# A helical minibinder against an Elopomorpha interleukin

The target was an interleukin from Elopomorpha, the fish group that includes eels and tarpons, and the sequence may be just one domain of it.

Target sequence: MCAVLDQRTLKLTEVMKELNLLNRGVQHNGLRLNTPTSDVEECCALKALSCFRENLQLLPTANKRHQHKLTKSLKSQMIVNSVNTCSQEEIQKATCPRCDSFPKRDTKEFVRELESLLQKTYSRLVERED

Starting binder, 89 residues: NGKSALIEMLRRLIEIVDRLRRYYAEQGNYQLEESFEMLYDDIQDILREIENEDLSEEEIDDLIQDLYEDIFFVFLLVIMDFRRRRQQQ

Predicted starting complex, target first:
């Protein structure tokens, strides 16, 4: 119960809802986007998130407001701090792939991988706060 | 007309949201400040869309429903902050 009321888990719920709303308007036109995969190193999560943000701006959608809103949400300190589990030193020592080195996936797969990152973050926060 | 009244209501709302953002900034509560800043930006985007586009009543209702949900989530964050502060006293 307390984990459900945590500010970070509530914000994550809001952001995942924003992603679902955006996904309803996504147009599948053959575009492929650099997509961080779920197997990315733990201390590279912030670079993966940054890569998602860069490619999110290219997503073909009629709903530009939800695209803009989601992009802002993924930059928020509450989300950035929830996604990151590593110290600044650990991040500097990690060897993180460049955004343009991640596999290119279609728009459906791109959205699914971003949702997976957010769900993983949510599950981690809920399990700790219990 | 209904559209003009809605625009006036949203302009009053965005001023209240900005006052709350400033209040939490002054208190050093930057997480809530950020939440109200994002709400401010969303209302500004909605106003821009309503004023500059020929939206149907259904499209406007969808925007307002989305805004209502955003306000609700920010309100929950405020309640949680208030409860946490009381528990620490």
């Amino acid at each position: 119960m307390c984990a459900v009321l945590d500010q970070r888990t509530l914000k994550l719920t809001e952001v995942m809802k924003e992603l679902n709303l955006l996904n309803r308007g996504v147009q599948h036109n053959g575009l492929r986007l650099n997509t961080p995969t779920s197997d990315v190193e733990e201390c590279c999560a912030l670079k993966a998130l940054s890569c998602f943000r860069e490619n999110l701006q290219l997503l073909p959608t009629a709903n530009k407001r939800h695209q803009h809103k989601l992009t802002k949400s993924l930059k928020s300190q509450m989300i950035v701090n929830s996604v990151n589990t590593c110290s600044q030193e650990e991040i500097q020592k990690a060897t993180c792939p460049r955004c343009d080195s991640f596999p290119k996936r279609d728009t459906k797969e791109f959205v699914r991988e971003l949702e997976s990152l957010l769900q993983k973050t949510y599950s981690r926060l809920v399990e700790r706060e219990d | 007309n209904g559209k003009s009244a809605l625009i006036e209501m949203l302009r009053r709302l965005i001023e209240i949201v900005d006052r709350l953002r400033r209040y939490y900034a002054e208190q050093g509560n930057y997480q809530l400040e950020e939440s109200f800043e994002m709400l401010y930006d969303d209302i500004q985007d909605i106003l821009r869309e309503i004023e500059n586009e020929d939206l149907s009543e259904e499209e406007i209702d969808d925007l307002i429903q989305d805004l209502y949900e955003d306000i609700f989530f920010v309100f929950l964050l405020v309640i949680m902050d208030f409860r946490r502060r009381r528990q620490q006293q």

The site comprised two mostly helical stretches of the target, L5 to L21 and R65 to M78, with L5, D6 and S76 in loops. The starting binder could not be placed on the target with confidence. All structures and binding changes here came from computation, and none was measured.

## The edges of the site

Trial 1 made Q31N and M80L, and the variant was predicted to perform far better than the start. A defined complex emerged, with binder N31, in helix 2, against target M78, and binder L80, in helix 3, against L5, D6, Q7 and L10. Leucine plausibly suited that partly nonpolar patch, though either swap could have driven the gain. This became the working design.

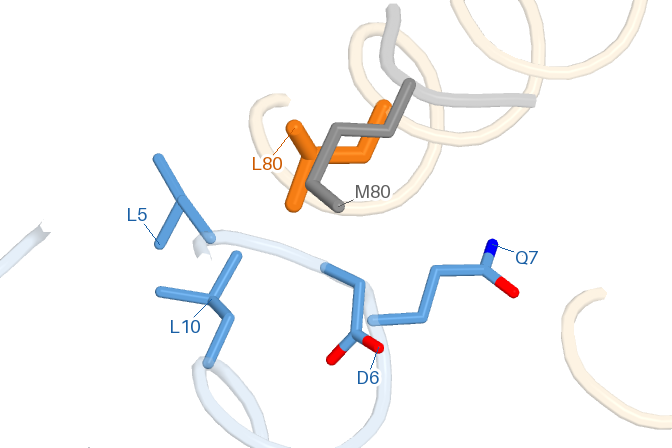
M80L near target L5, D6, Q7 and L10, with the old side chain gray, the new one orange and target residues blue. Here and below, any dashes link polar atoms that lie close in one sampled model; a bond that most other predictions lack is treated as absent in the text.

Trial 2 brought E49M and L77F, and modelled binding improved. In helix 2, E49 had only grazed target R65, whereas methionine packed against it. In helix 3, F77 kept the leucine's contacts with target Q7 and L10, including a backbone hydrogen bond to Q7, and also reached K11 and M78. Added packing at either position could explain the gain, and both swaps stayed.

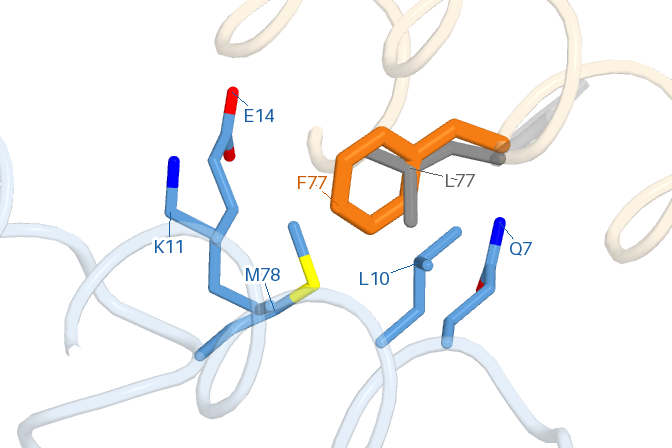
L77F with target Q7, L10, K11, E14 and M78.

Trial 3 tested I46M alone, which was predicted to bind better than the working design. Both side chains lay against target R65 from helix 2, but now binder D45 joined in. The flexible, unbranched methionine may have fitted more easily along the arginine's hydrocarbon stem. It was carried forward.

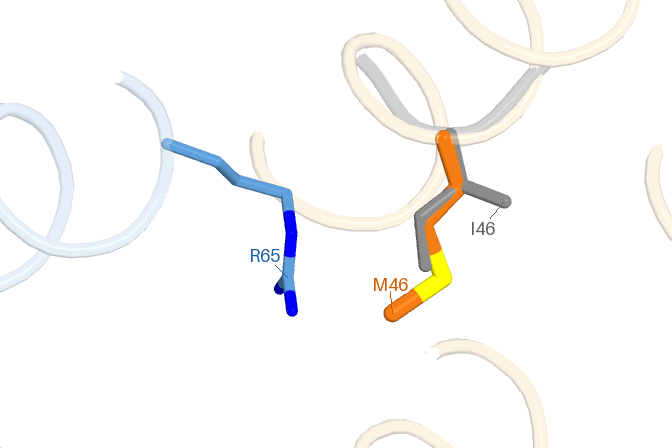
I46M beside target R65.

## The middle of the interface

Trial 4 paired F72Q with F73V in helix 3, a large predicted impairment. Binder position 72 had no lasting target contact either way. F73 had spanned target L10, E14 and K17, and valine fell short of K17. Binder D45 and D66 also lost their packing on R65, and D66 its hydrogen bond to H66. Lost reach was a plausible cause, though F72Q might have disturbed the binder's own fold. Neither was kept.

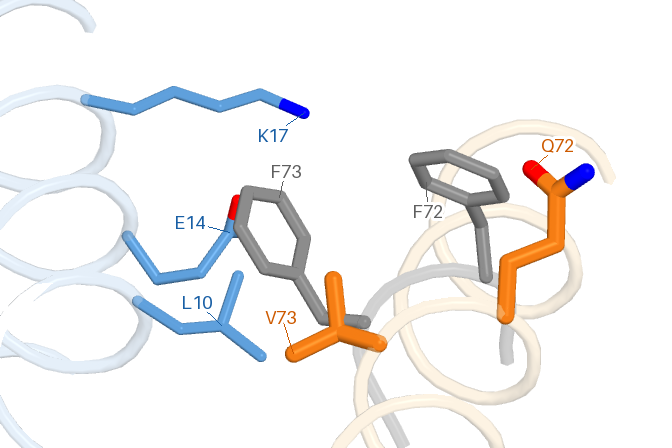
F73V and F72Q with target L10, E14 and K17.

In trial 5, the D70L form was predicted to grip the target less tightly. The helix 3 aspartate had formed a salt bridge with target K69, while leucine only brushed K69 and E14. Binder M38 also slipped off K72, and D66 stopped packing on R65. This charged spot seemed to need a charged partner, and D70 stayed.

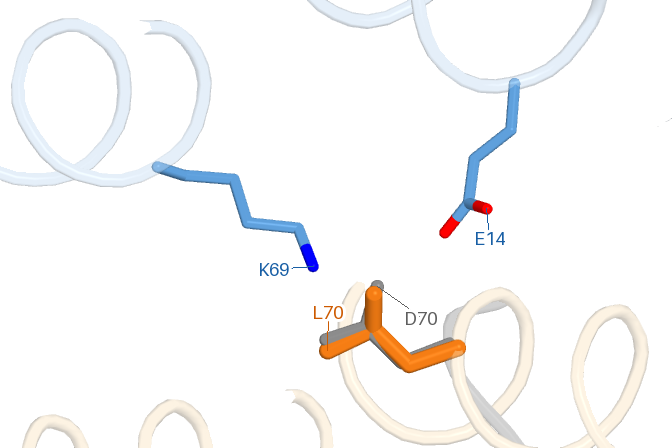
D70L with target E14 and K69.

In trial 6, M38I and L76M rendered the binder more potent in the model. In helix 2, M38 had rested on target K72 and S73, and isoleucine lay on K69 and K72 instead. In helix 3, L76 had packed on target L10, whereas methionine only skimmed L5 and L10. Binder F73 gained T13. The helices may have seated better, but the credit could not be divided. Both swaps entered the working design.

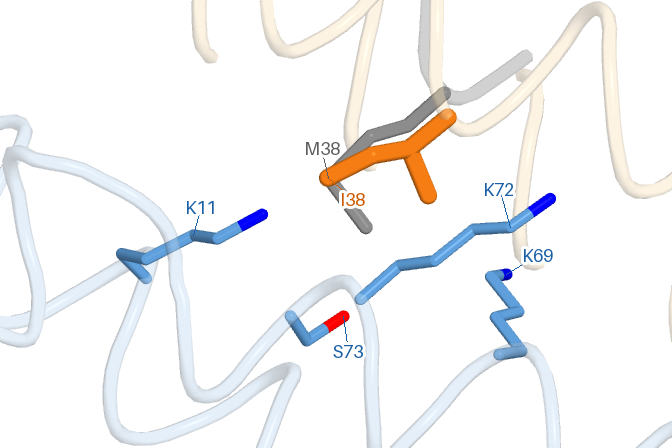
M38I with target K11, K69, K72 and S73.

## Around target K72 and Q7

Trial 7 combined D41S and F77L, and the variant was predicted to perform on par with the working design. In helix 2, serine still touched target K72 but lacked the aspartate's salt bridge. L77 lost K11 while keeping Q7, L10 and M78. Apparently neither the bridge nor the ring was essential here. The working design was unchanged.

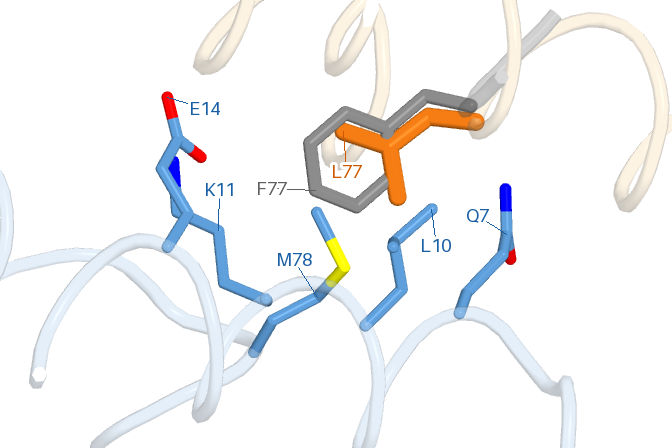
F77L with target Q7, L10, K11, E14 and M78.

Trial 8 made D45Y and R84E, and computed binding held steady. Tyrosine extended position 45's contact from target R65 to H68, and E84, in helix 3, hydrogen-bonded to Q7, which arginine had only grazed. Binder D41 traded its K72 salt bridge for a hydrogen bond to H68, while F77 lost M78 and its backbone bond to Q7. Gains and losses may have cancelled, and neither swap was adopted.

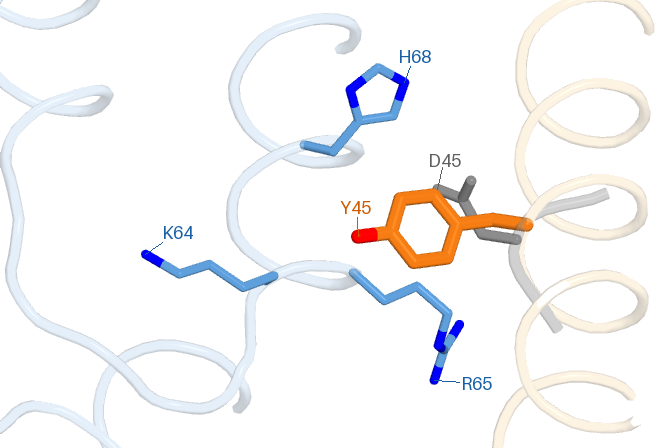
D45Y with target K64, R65 and H68.

Trial 9, D41Q with F73H, was predicted to bind far worse than the working design. Glutamine replaced the salt bridge to target K72 with a hydrogen bond. The smaller, more polar histidine kept L10 and E14 but lost T13 and K17. Since trial 7 had tolerated losing that bridge, F73H was the likelier cause. Both were dropped.

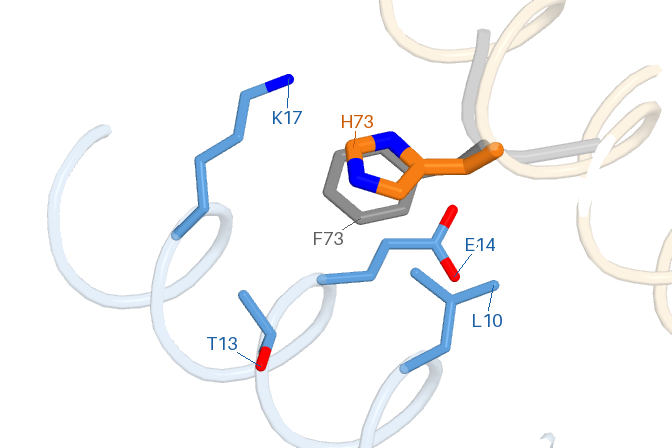
F73H with target L10, T13, E14 and K17.

## Helix 2 and the target's S76 loop

Trial 10 introduced E34Q and D45S, a severe predicted impairment that left no reliable pose. Binder E34 had packed on target S76 and hydrogen-bonded to the Q77 backbone, while D45 had lain against R65. Glutamine is nearly glutamate's shape, but a neutral amide accepts hydrogen bonds more weakly, which may have mattered alongside the shortening at 45. The pair was discarded.

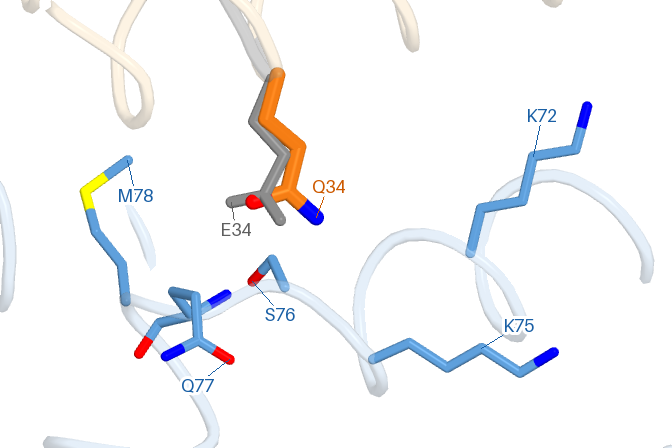
E34Q laid onto the earlier design's pose, with target K72, K75, S76, Q77 and M78.

In trial 11, the R12E and N31L form was expected to grip far less tightly. Binder position 12, in helix 1, made no persistent target contact, and L31 packed on target M78 as asparagine had. Binder F77 lost M78 and R83 lost its hydrogen bond to the L5 backbone, while E69 gained packing on K17. These shifts did not clearly explain so large a drop. Neither swap stayed.

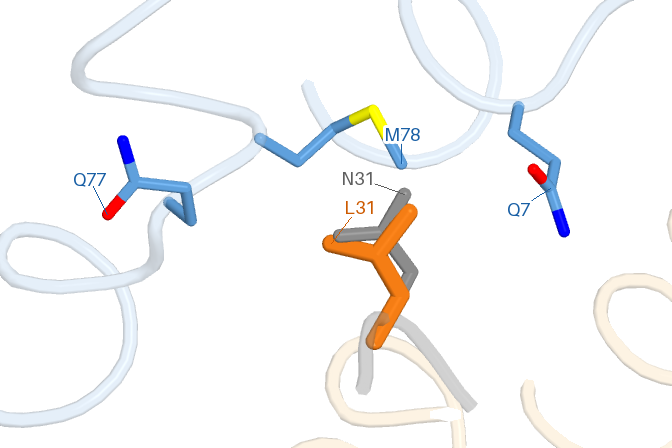
N31L with target Q7, Q77 and M78.

In trial 12, E34V and D66L rendered the binder far less potent in the prediction, with no dependable placement. Valine could not make E34's side-chain hydrogen bond, and leucine could replace neither D66's salt bridge from helix 3 to target R65 nor its hydrogen bond to H66. Losing two polar anchors was probably too much, and both swaps were set aside.

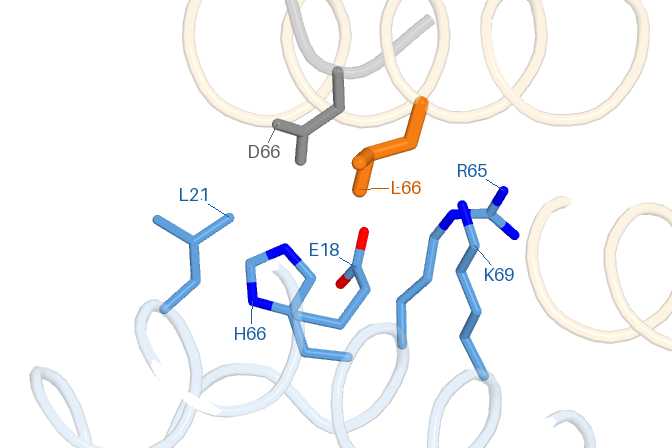
D66L with target E18, L21, R65, H66 and K69.

Trial 13 made E34N and M49Q, and the variant was predicted to perform far worse, again without a settled pose. Asparagine, shorter and uncharged, may have missed the target's Q77 backbone, and glutamine offered R65 a more polar surface than methionine had. Neither was kept. Every replacement of E34 had lost the pose, though always alongside another swap.

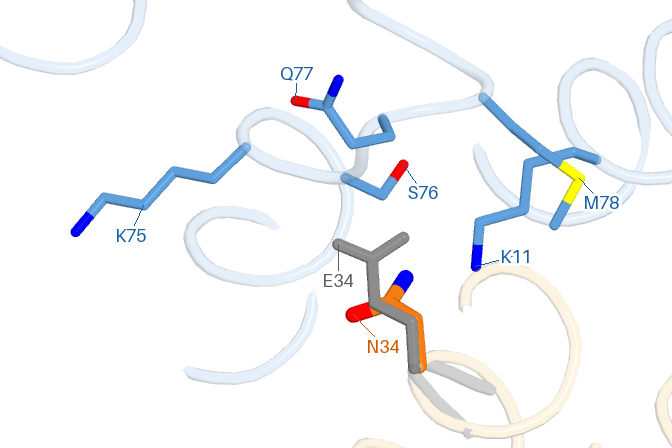
E34N laid onto the earlier design's pose, with target K11, K75, S76, Q77 and M78.

## Helix 3 along target L5 to K17

Trial 14 paired I38V with F73M, and modelled binding deteriorated sharply. Valine retained target K69 and K72, and binder E37 even gained a salt bridge to K72. Methionine held L10 and E14 but lost T13 and K17, suggesting that a nonpolar chain could not replace the broad ring. The working design stood.

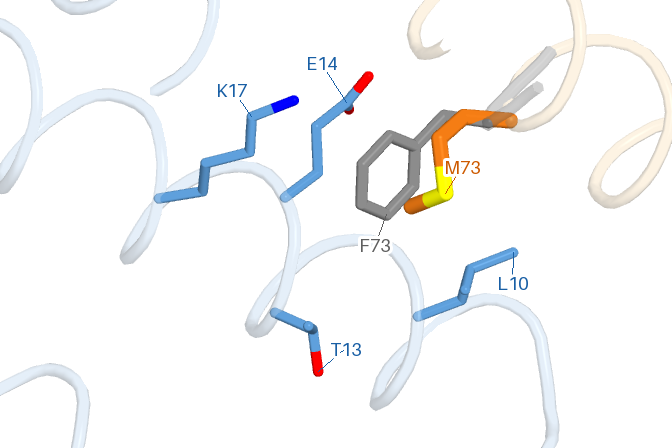
F73M with target L10, T13, E14 and K17.

Trial 15, L63F with F73E, was predicted to bind far worse and gave no trustworthy pose. Binder L63, in helix 3, had packed on target R65, where phenylalanine may have been too bulky. Glutamate at 73 would have put a negative charge beside target L10 and E14. Both were rejected.

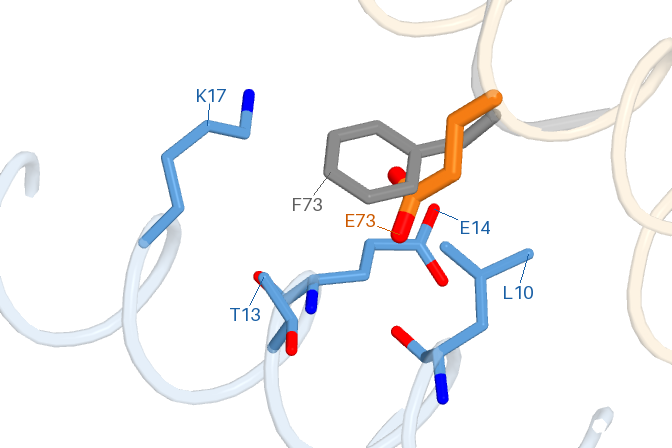
F73E laid onto the earlier design's pose, with target L10, T13, E14 and K17.

Trial 16 made F73L and R84M, a probable impairment in the model. Methionine at 84 only brushed target Q7, as arginine had. Leucine at 73 kept L10 and E14 but gave up T13 and K17. The loss was milder than in the other F73 trials, but again pointed to the ring's reach. Neither was retained.

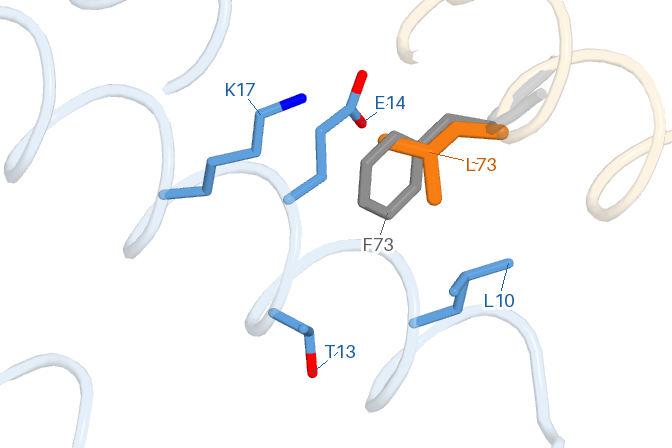
F73L with target L10, T13, E14 and K17.

In trial 17, the M46N and D70Q form was predicted to grip much less tightly, and its placement became uncertain. Asparagine removed the methionine that had lain against target R65. Glutamine relieved D70's like-charge proximity to target E14, but could not form its salt bridge with K69. Either loss might have been responsible, and both swaps were dropped.

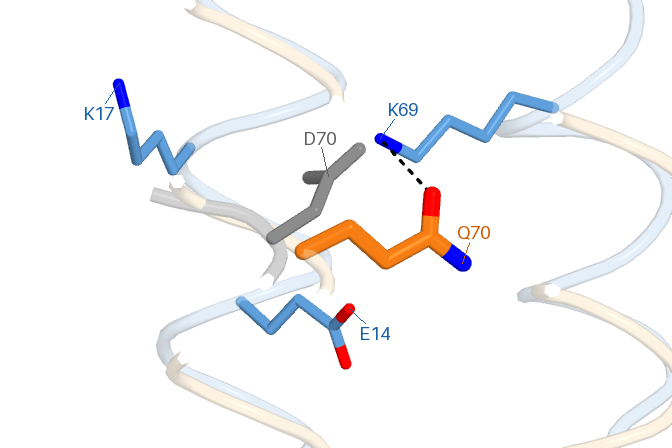
D70Q with target E14, K17 and K69.

In trial 18, M76D rendered the binder less potent by prediction. Methionine had lightly touched target L5 and L10, and aspartate grazed only L10. Binder L80 and R83 also lost L5, and F73 lost K17. A charge beside these leucines may have unsettled helix 3, so M76 stayed.

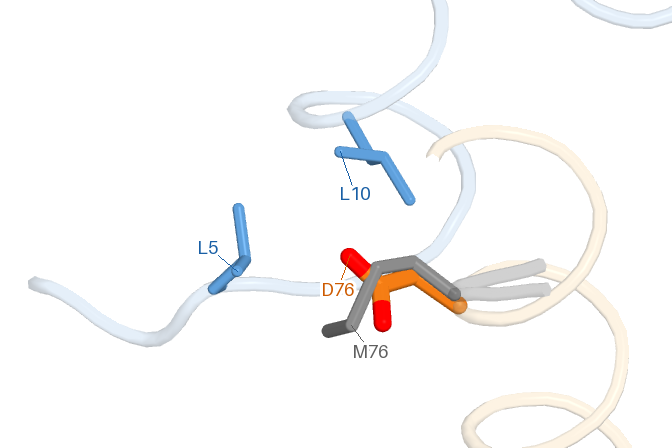
M76D with target L5 and L10.

## The whole interface

The best design was the one from trial 6, carrying Q31N, M38I, I46M, E49M, L76M, L77F and M80L. It had a confidently modelled interface and was predicted to bind far better than the start.

Final binder: NGKSALIEMLRRLIEIVDRLRRYYAEQGNYNLEESFEILYDDIQDMLRMIENEDLSEEEIDDLIQDLYEDIFFVFMFVILDFRRRRQQQ

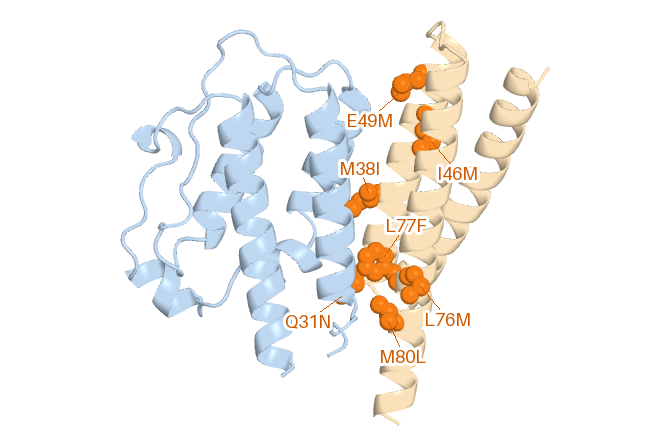
The final complex, with the target pale blue, the binder pale orange and side chains differing from the start as orange spheres.

The predictions favored nonpolar packing from binder helix 3: phenylalanine at 73 across target L10, T13, E14 and K17, leucine at 80 by L5 to L10, and phenylalanine or leucine at 77. Every F73 replacement fared worse, though none was tested alone.

Along target R65 to K72, they favored both nonpolar and acidic partners. Binder M46, M49 and L63 lay against R65 and I38 against K69 and K72, while D42, D66 and D70 formed salt bridges with R65 or K69. At the edge, binder E34 held the target's Q77 backbone and N31 met M78. Binder positions 41, 45 and 84 tolerated some changes.

The predictions argued against removing the ring at 73, neutralizing E34 or D70, and placing an acid at 76, and more tentatively against replacing D66 or putting polar residues at 46 and 49.